# Fitting a minibinder to a MerR family regulator

The surface covered by this binder is a long helical stretch of a MerR family transcriptional regulator from Pseudomonadota. Leucines and valines run along it, interspersed with histidines, glutamines and charged side chains.

Target sequence: MKIADVSRKTGLSAHTIRYYEKQGLVKAPSKDASGHRAFNEKDVELLNWVACLKKSGMSLNKIKTYVAAFDAEDNPLATDILEQHLLKLKQQLVDIHHYIDVTDVKIKRLKSLT

Starting binder sequence: SEKEELYRYARRLRRDGVPKKAFDEIMDIIEHHGDKNPAWIREFLERVERQNKYSRRMQRQYGLPPADEEQ

Modelled complex:
């Protein structure tokens, strides 16, 4: 599977995929007989997952630690990293409810002036 | 217990006007993370309290009814 196919399957640009490889968030894929990057389904799954962690606010260093723990089958460490991330995501959800609350109060204020 | 103290704090926040949906998420946080992370969750609830006080002060100053109160 070539980088263009991976880009379609993941929604990540080829630039982003190369950046993740450069940063050590994913392993460099093997090369085919023509010297082109050859991705497999496991590579696509990891790219999708790393992108999810990145977009949801996990730091690059934390993602590297997680991937290394996962590759080493250090399940307790990998689980702890994800549990802390989940807690942060749930806290962000509460913060969004606060932003909704404040915004709604402001809207009601403006409507009461008309 | 620390978890029980977190539940009591969350219920006080609800009485003080924290929206129902935010309260439900806070209860889920305490349920699933409160044993391992009680000090961190307490710091988070203190931030929620400050945010809620700001919202409720603003609401009262504008003469608006509570956002999710039903008559």
């Amino acid at each position: 599977m070539k980088i263009a196919d991976v880009s379609r399957k993941t929604g990540l640009s080829a630039h982003t995929i190369r950046y993740y490889e450069k940063q050590g968030l994913v392993k460099a894929p093997s090369k085919d007989a023509s010297g082109h990057r050859a991705f497999n389904e496991k590579d696509v799954e990891l790219l999708n997952w790393v992108a999810c962690l990145k977009k949801s606010g996990m730091s690059l260093n934390k993602i590297k630690t997680y991937v290394a723990a996962f590759d080493a089958e250090d399940n307790p460490l990998a689980t702890d990293i994800l549990e802390q991330h989940l807690l942060k995501l749930k806290q962000q959800l509460v913060d969004i409810h606060h932003y909704i609350d404040v915004t709604d109060v402001k809207i009601k204020r403006l409507k009461s002036l008309t | 217990s620390e978890k029980e103290e977190l539940y009591r704090y969350a219920r006080r926040l609800r009485r003080d006007g924290v929206p129902k949906k935010a309260f439900d998420e806070i209860m889920d946080i305490i349920e699933h993370h409160g044993d391992k992370n009680p000090a961190w969750i307490r710091e988070f609830l203190e931030r929620v309290e400050r945010q809620n006080k700001y919202s409720r002060r603003m609401q009262r100053q504008y003469g608006l009814p509570p956002a999710d109160e039903e008559q």

The 71-residue binder meets this surface mainly through its second and third helices. All replacements are in the binder, and every residue numbered 80 or above belongs to the target. Structures and outcomes alike are computed, with a predicted interface score deciding each comparison in place of an experiment. Each variant is built on and compared with the current lead, the best design so far, which at first is the starting binder.

## R56→H + M58→Y

What happens when histidine and tyrosine enter helix 3 together?

Result: R56→H + M58→Y gives a poorer predicted binder. In the current lead, R56 forms a salt bridge with target D101, while M58 rests against V102, V105 and K106. The variant cannot be placed reliably on the target, and neither replacement can be blamed separately.

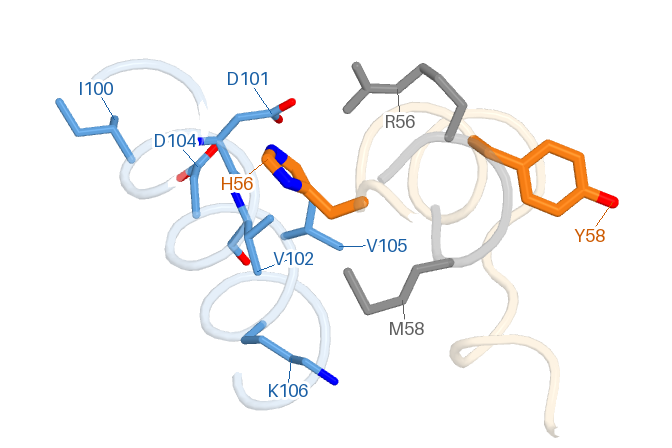
R56→H + M58→Y laid onto the earlier pose near target D101, V102, V105 and K106, with old side chains gray, new ones orange and target residues blue. The close-ups each come from a single predicted structure, whose polar contacts are dashed; the description keeps to bonds found in a majority of the models.

## R47→L

Can leucine stand in for this helix 3 arginine?

Result: With R47→L, predicted affinity is lower. R47 pairs with the negative charge of target D95, which leucine cannot do. Losing that salt bridge is a likely cause, although the variant has no dependable pose to inspect.

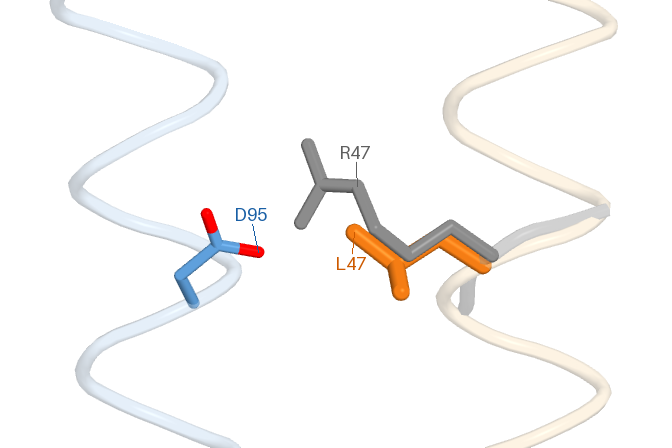
R47→L laid onto the earlier pose beside target D95.

## F44→Y

What does an added hydroxyl do to this helix 3 ring?

Result: The F44→Y variant is expected to be a weaker binder. F44 lies against target Q91 and V94, where a hydroxyl might be buried without a partner. That is an inference, since the variant's placement is uncertain.

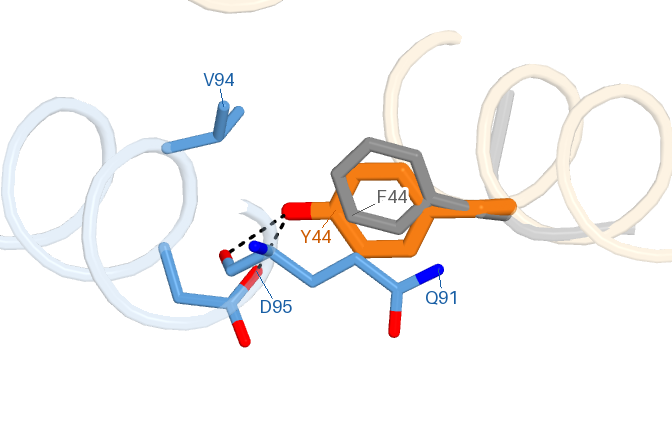
F44→Y with target Q91, V94 and D95.

## A22→P + Y62→A

How does proline in helix 2 combine with alanine late in helix 3?

Result: A22→P + Y62→A ranks about level with the current lead and is not kept. P22 touches target H97 as alanine did. Y62 contacts V105 and R109 and hydrogen-bonds to K106, whereas A62 only grazes V105. Other contacts also go, including the bridge from R56 to D101, but new hydrogen bonds from E25 to target H97 and Q51 to target D95 may compensate.

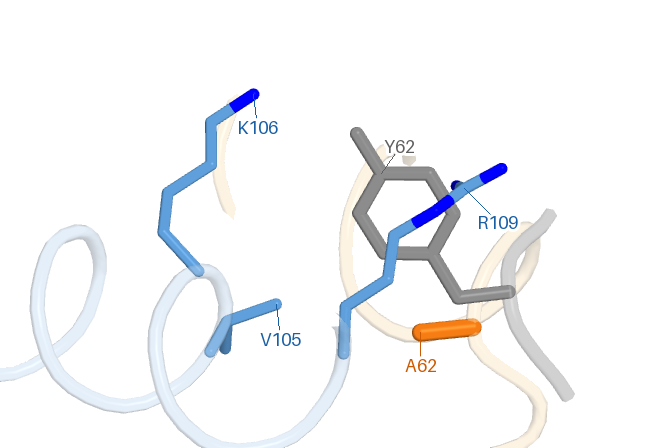
Y62→A with target V105, K106 and R109.

## R47→E

What follows from reversing the charge at position 47?

Result: R47→E is inferior by the score. No trustworthy pose emerges, but glutamate would put a negative charge where arginine bridges to target D95. Together with the leucine variant, this suggests that the site favors a positive partner.

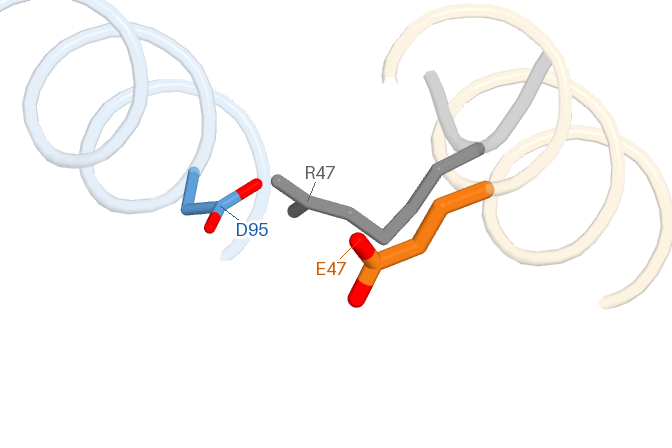
R47→E beside target D95.

## E25→V + W40→E

Suppose helix 2 gives up a glutamate for valine while helix 3 trades tryptophan for glutamate. How does the design fare?

Result: E25→V + W40→E is expected to be a far stronger binder and becomes the current lead. Where E25 touched target L93, V25 nestles against K90, L93 and V94, a largely nonpolar patch that includes the lysine's carbon chain. W40 lay on L87 and K88, whereas E40 forms a salt bridge with K88 and a hydrogen bond with Q91. Binder H33 loses its packing against K90. Both new residues appear well matched to their surroundings, but their contributions cannot be separated.

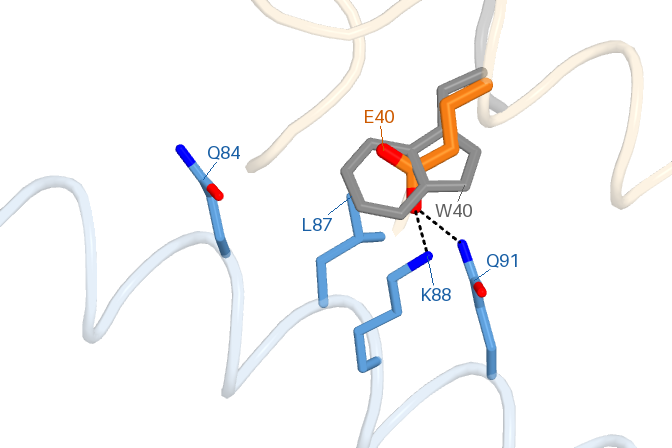
W40→E with target Q84, L87, K88 and Q91.

## H32→N

Does exchanging this helix 2 histidine for asparagine matter?

Result: H32→N leaves predicted affinity about the same and is not carried forward. Either side chain only brushes target K90, so there seems little to gain or lose.

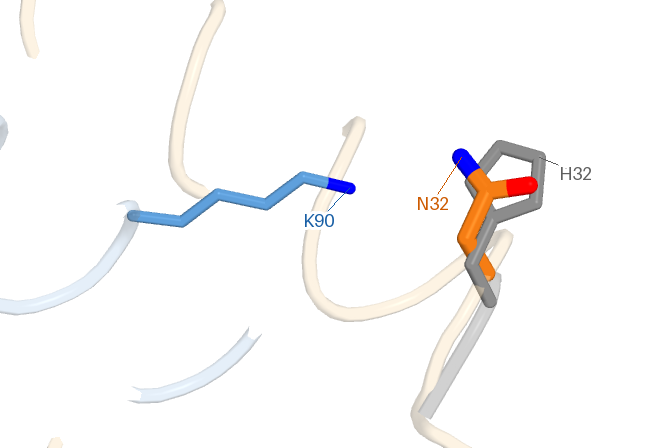
H32→N beside target K90.

## M58→L

How does branched leucine compare with flexible methionine in helix 3?

Result: M58→L ranks higher and joins the current lead. Direct packing does not explain this, because L58 only skims target V102, V105 and K106, which methionine contacted more fully. A hydrogen bond appears between binder S55 and target H98, so the helix may settle differently.

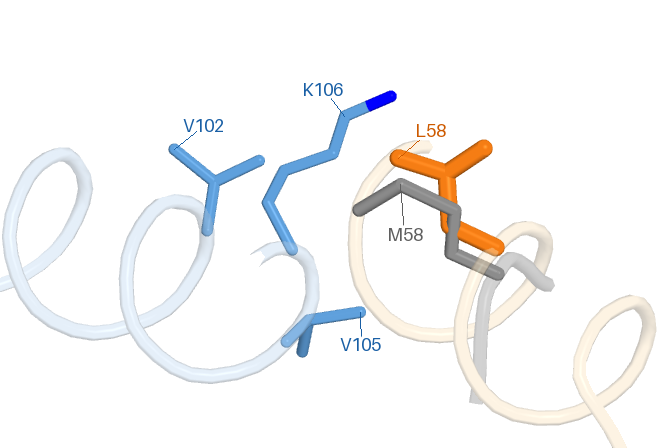
M58→L with target V102, V105 and K106.

## F44→W

What does a larger aromatic ring do at position 44?

Result: F44→W makes a poorer predicted binder and is set aside. Tryptophan still meets target Q91 and V94, and binder I29 gains contact with L87. However, E40 loses its bonds to K88 and Q91, and R47 loses its bridge to D95. The extra bulk probably disturbs these polar neighbors.

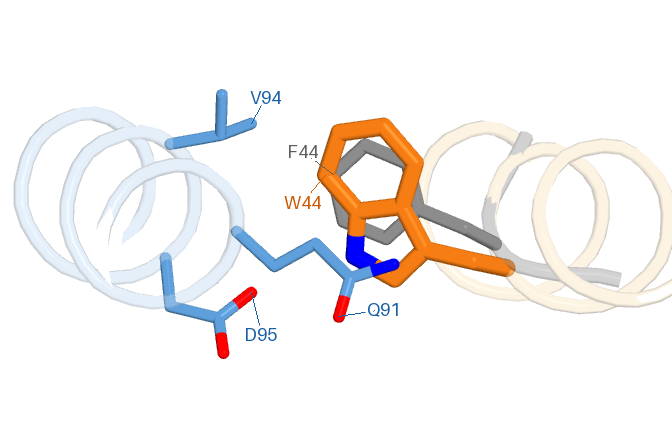
F44→W with target Q91, V94 and D95.

## E70→Y

What comes of placing tyrosine in the binder's terminal loop?

Result: By the score, E70→Y is about equal to the current lead, which stays. E70 has no stable target contact in that design. Tyrosine lies against H97, I100, D101 and D104 and hydrogen-bonds to the H97 backbone. The cost of pinning down a loose tail may offset these additions.

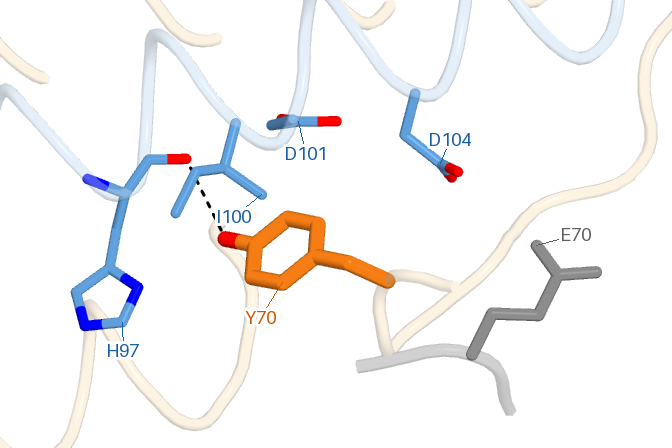
E70→Y with target H97, I100, D101 and D104, the old binder laid onto the new pose.

## A67→H

How does histidine in place of alanine fare in the same loop?

Result: A67→H ranks about the same and is not adopted. Alanine has no lasting partner, while histidine hydrogen-bonds to target D101. Such a bond may do little more than replace bonds to water.

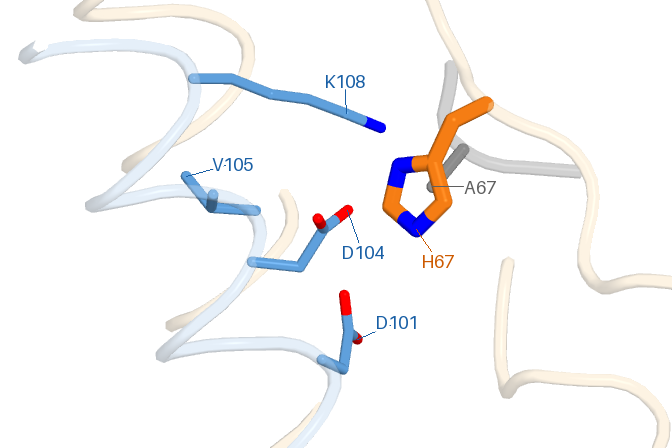
A67→H with target D101, D104, V105 and K108.

## R56→A

What if this helix 3 arginine is cut back to alanine?

Result: Predicted affinity is essentially unchanged by R56→A, and R56 stays. The bridge to target D101 disappears, as do the contacts of binder P19 and A22. Meanwhile Q51 gains a hydrogen bond to D95, and L64 shifts from K108 to V105. The bridge appears dispensable here, which casts suspicion on M58→Y in the earlier pair without proving it responsible.

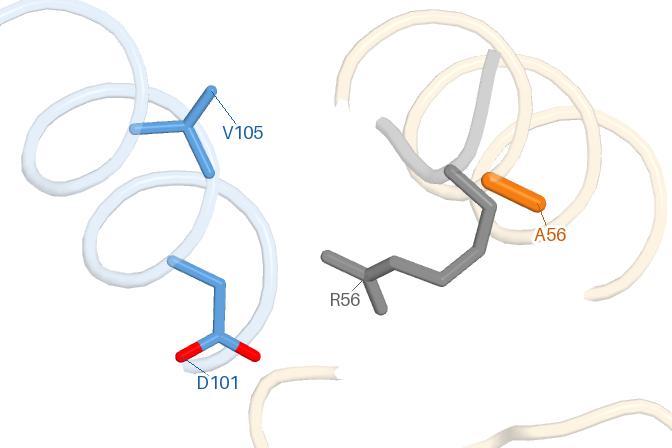
R56→A with target D101 and V105.

## Q59→R

One helical turn further along, what does arginine do in place of glutamine?

Result: Q59→R is superior by the score and enters the current lead. Glutamine hardly reached target V105, but the longer, positive arginine rests on it and forms a salt bridge with D101. Binder S55 switches its hydrogen bond from H98 to D101, R47 gains one to Q91, and Q51 gains one to D95. This network along helix 3 plausibly outweighs the contacts lost at P19 and A22.

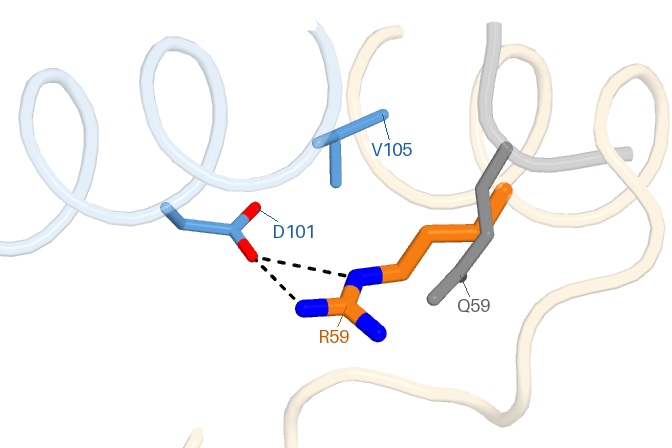
Q59→R with target D101 and V105.

## K21→R

Does the kind of positive side chain matter at this helix 2 position?

Result: K21→R yields a comparable predicted binder, so lysine remains. Both residues lean on target H97, consistent with either long side chain serving there.

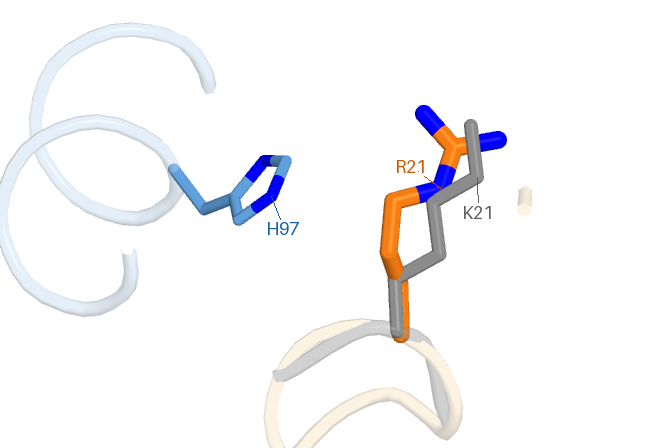
K21→R beside target H97.

## I41→A + Y62→L

What is the effect of smaller side chains near both ends of helix 3?

Result: I41→A + Y62→L ranks lower and is dropped. A41 gives up a faint contact with target L87. L62 still meets R109 but lacks tyrosine's packing against V105 and hydrogen bond to K106, and R47 loses its bond to Q91. Since Y62→A was tolerated in another pair, position 62 cannot simply take the blame. I41 might instead support the binder's own fold.

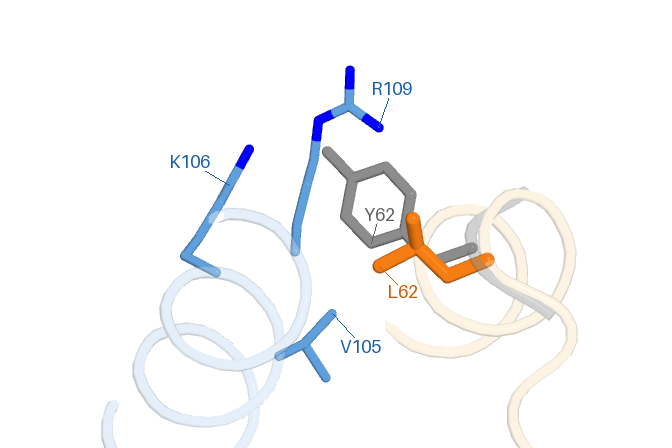
Y62→L with target V105, K106 and R109.

## I26→M + F44→N

How do methionine in helix 2 and asparagine in helix 3 fare together?

Result: Predicted affinity is far lower with I26→M + F44→N, and the current lead stands. M26 keeps isoleucine's contact with target V94, but N44 touches Q91 without reaching V94. Binder E40 and R47 lose their hydrogen bonds to Q91, and L58 loses contact with K106. Removing the ring probably undermines this region, though M26 may share responsibility.

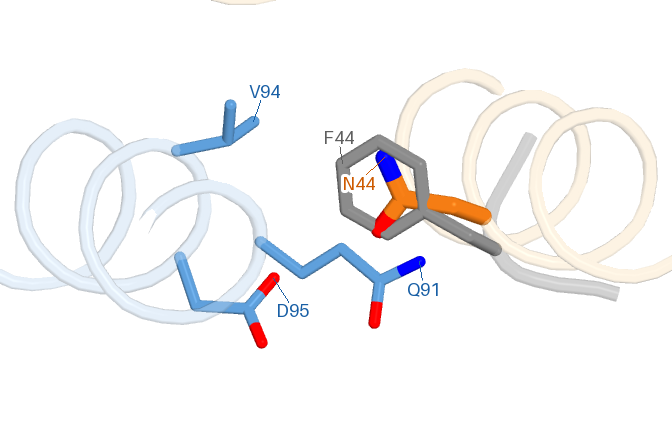
F44→N with target Q91, V94 and D95.

## E40→D + Q51→N

What happens when two polar side chains in helix 3 are each shortened by one carbon?

Result: E40→D + Q51→N roughly ties with the current lead by the score and is not retained. D40 keeps the hydrogen bond to target Q91 but leaves L87. N51 stays against H98 but loses the bond to D95, and R47 no longer bonds to Q91. The surviving contacts apparently suffice.

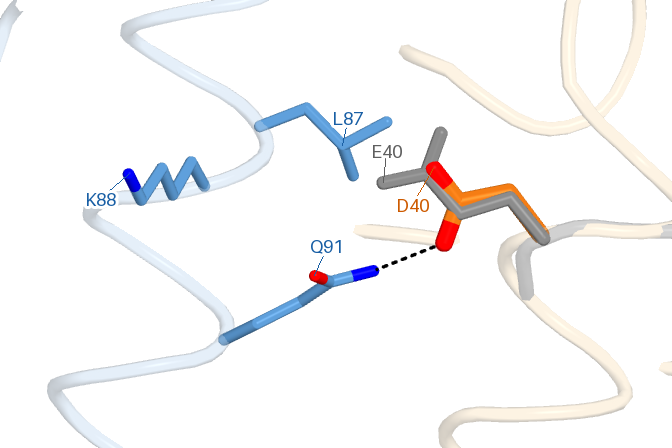
E40→D with target L87, K88 and Q91.

## E25→V + W40→E + M58→L + Q59→R

The best design overall carries these four replacements. It ranks far higher than the starting binder, and its interface is predicted with confidence.

Final binder sequence: SEKEELYRYARRLRRDGVPKKAFDVIMDIIEHHGDKNPAEIREFLERVERQNKYSRRLRRQYGLPPADEEQ

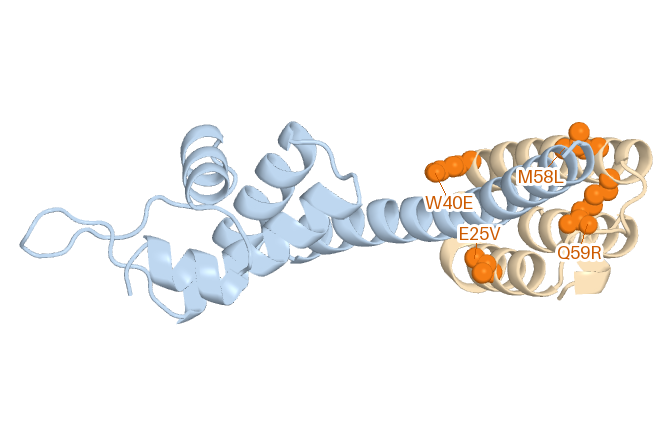
The whole final complex, with the target pale blue, the binder pale orange and side chains that differ from the start as orange spheres.

## What this target wants from a binder

The predictions favor nonpolar cover around target L93 and V94, supplied by binder V25, I26 and F44, with I29 alongside. Phenylalanine is the preferred residue among those tried at position 44: tyrosine and tryptophan each rank lower, and the pair containing asparagine ranks far lower.

Around that patch, they favor long positive side chains facing the target's aspartates, with R47 at D95 and R59 at D101. An acidic residue of either length suits position 40, at least alongside V25. In the final model E40 hydrogen-bonds to Q91, although its earlier bridge to K88 is absent. Further along, leucine is preferred to methionine at position 58, and Y62 covers target V105 and R109, though its individual importance is unresolved.

The predictions argue against removing or reversing the charge at position 47, altering the ring at 44, or shrinking 41 and 62 together. They show no clear reward for the extra loop contacts at 67 and 70 or the mild replacements at 21 and 32, and instead favor matching shape and charge along the binder's two contacting helices.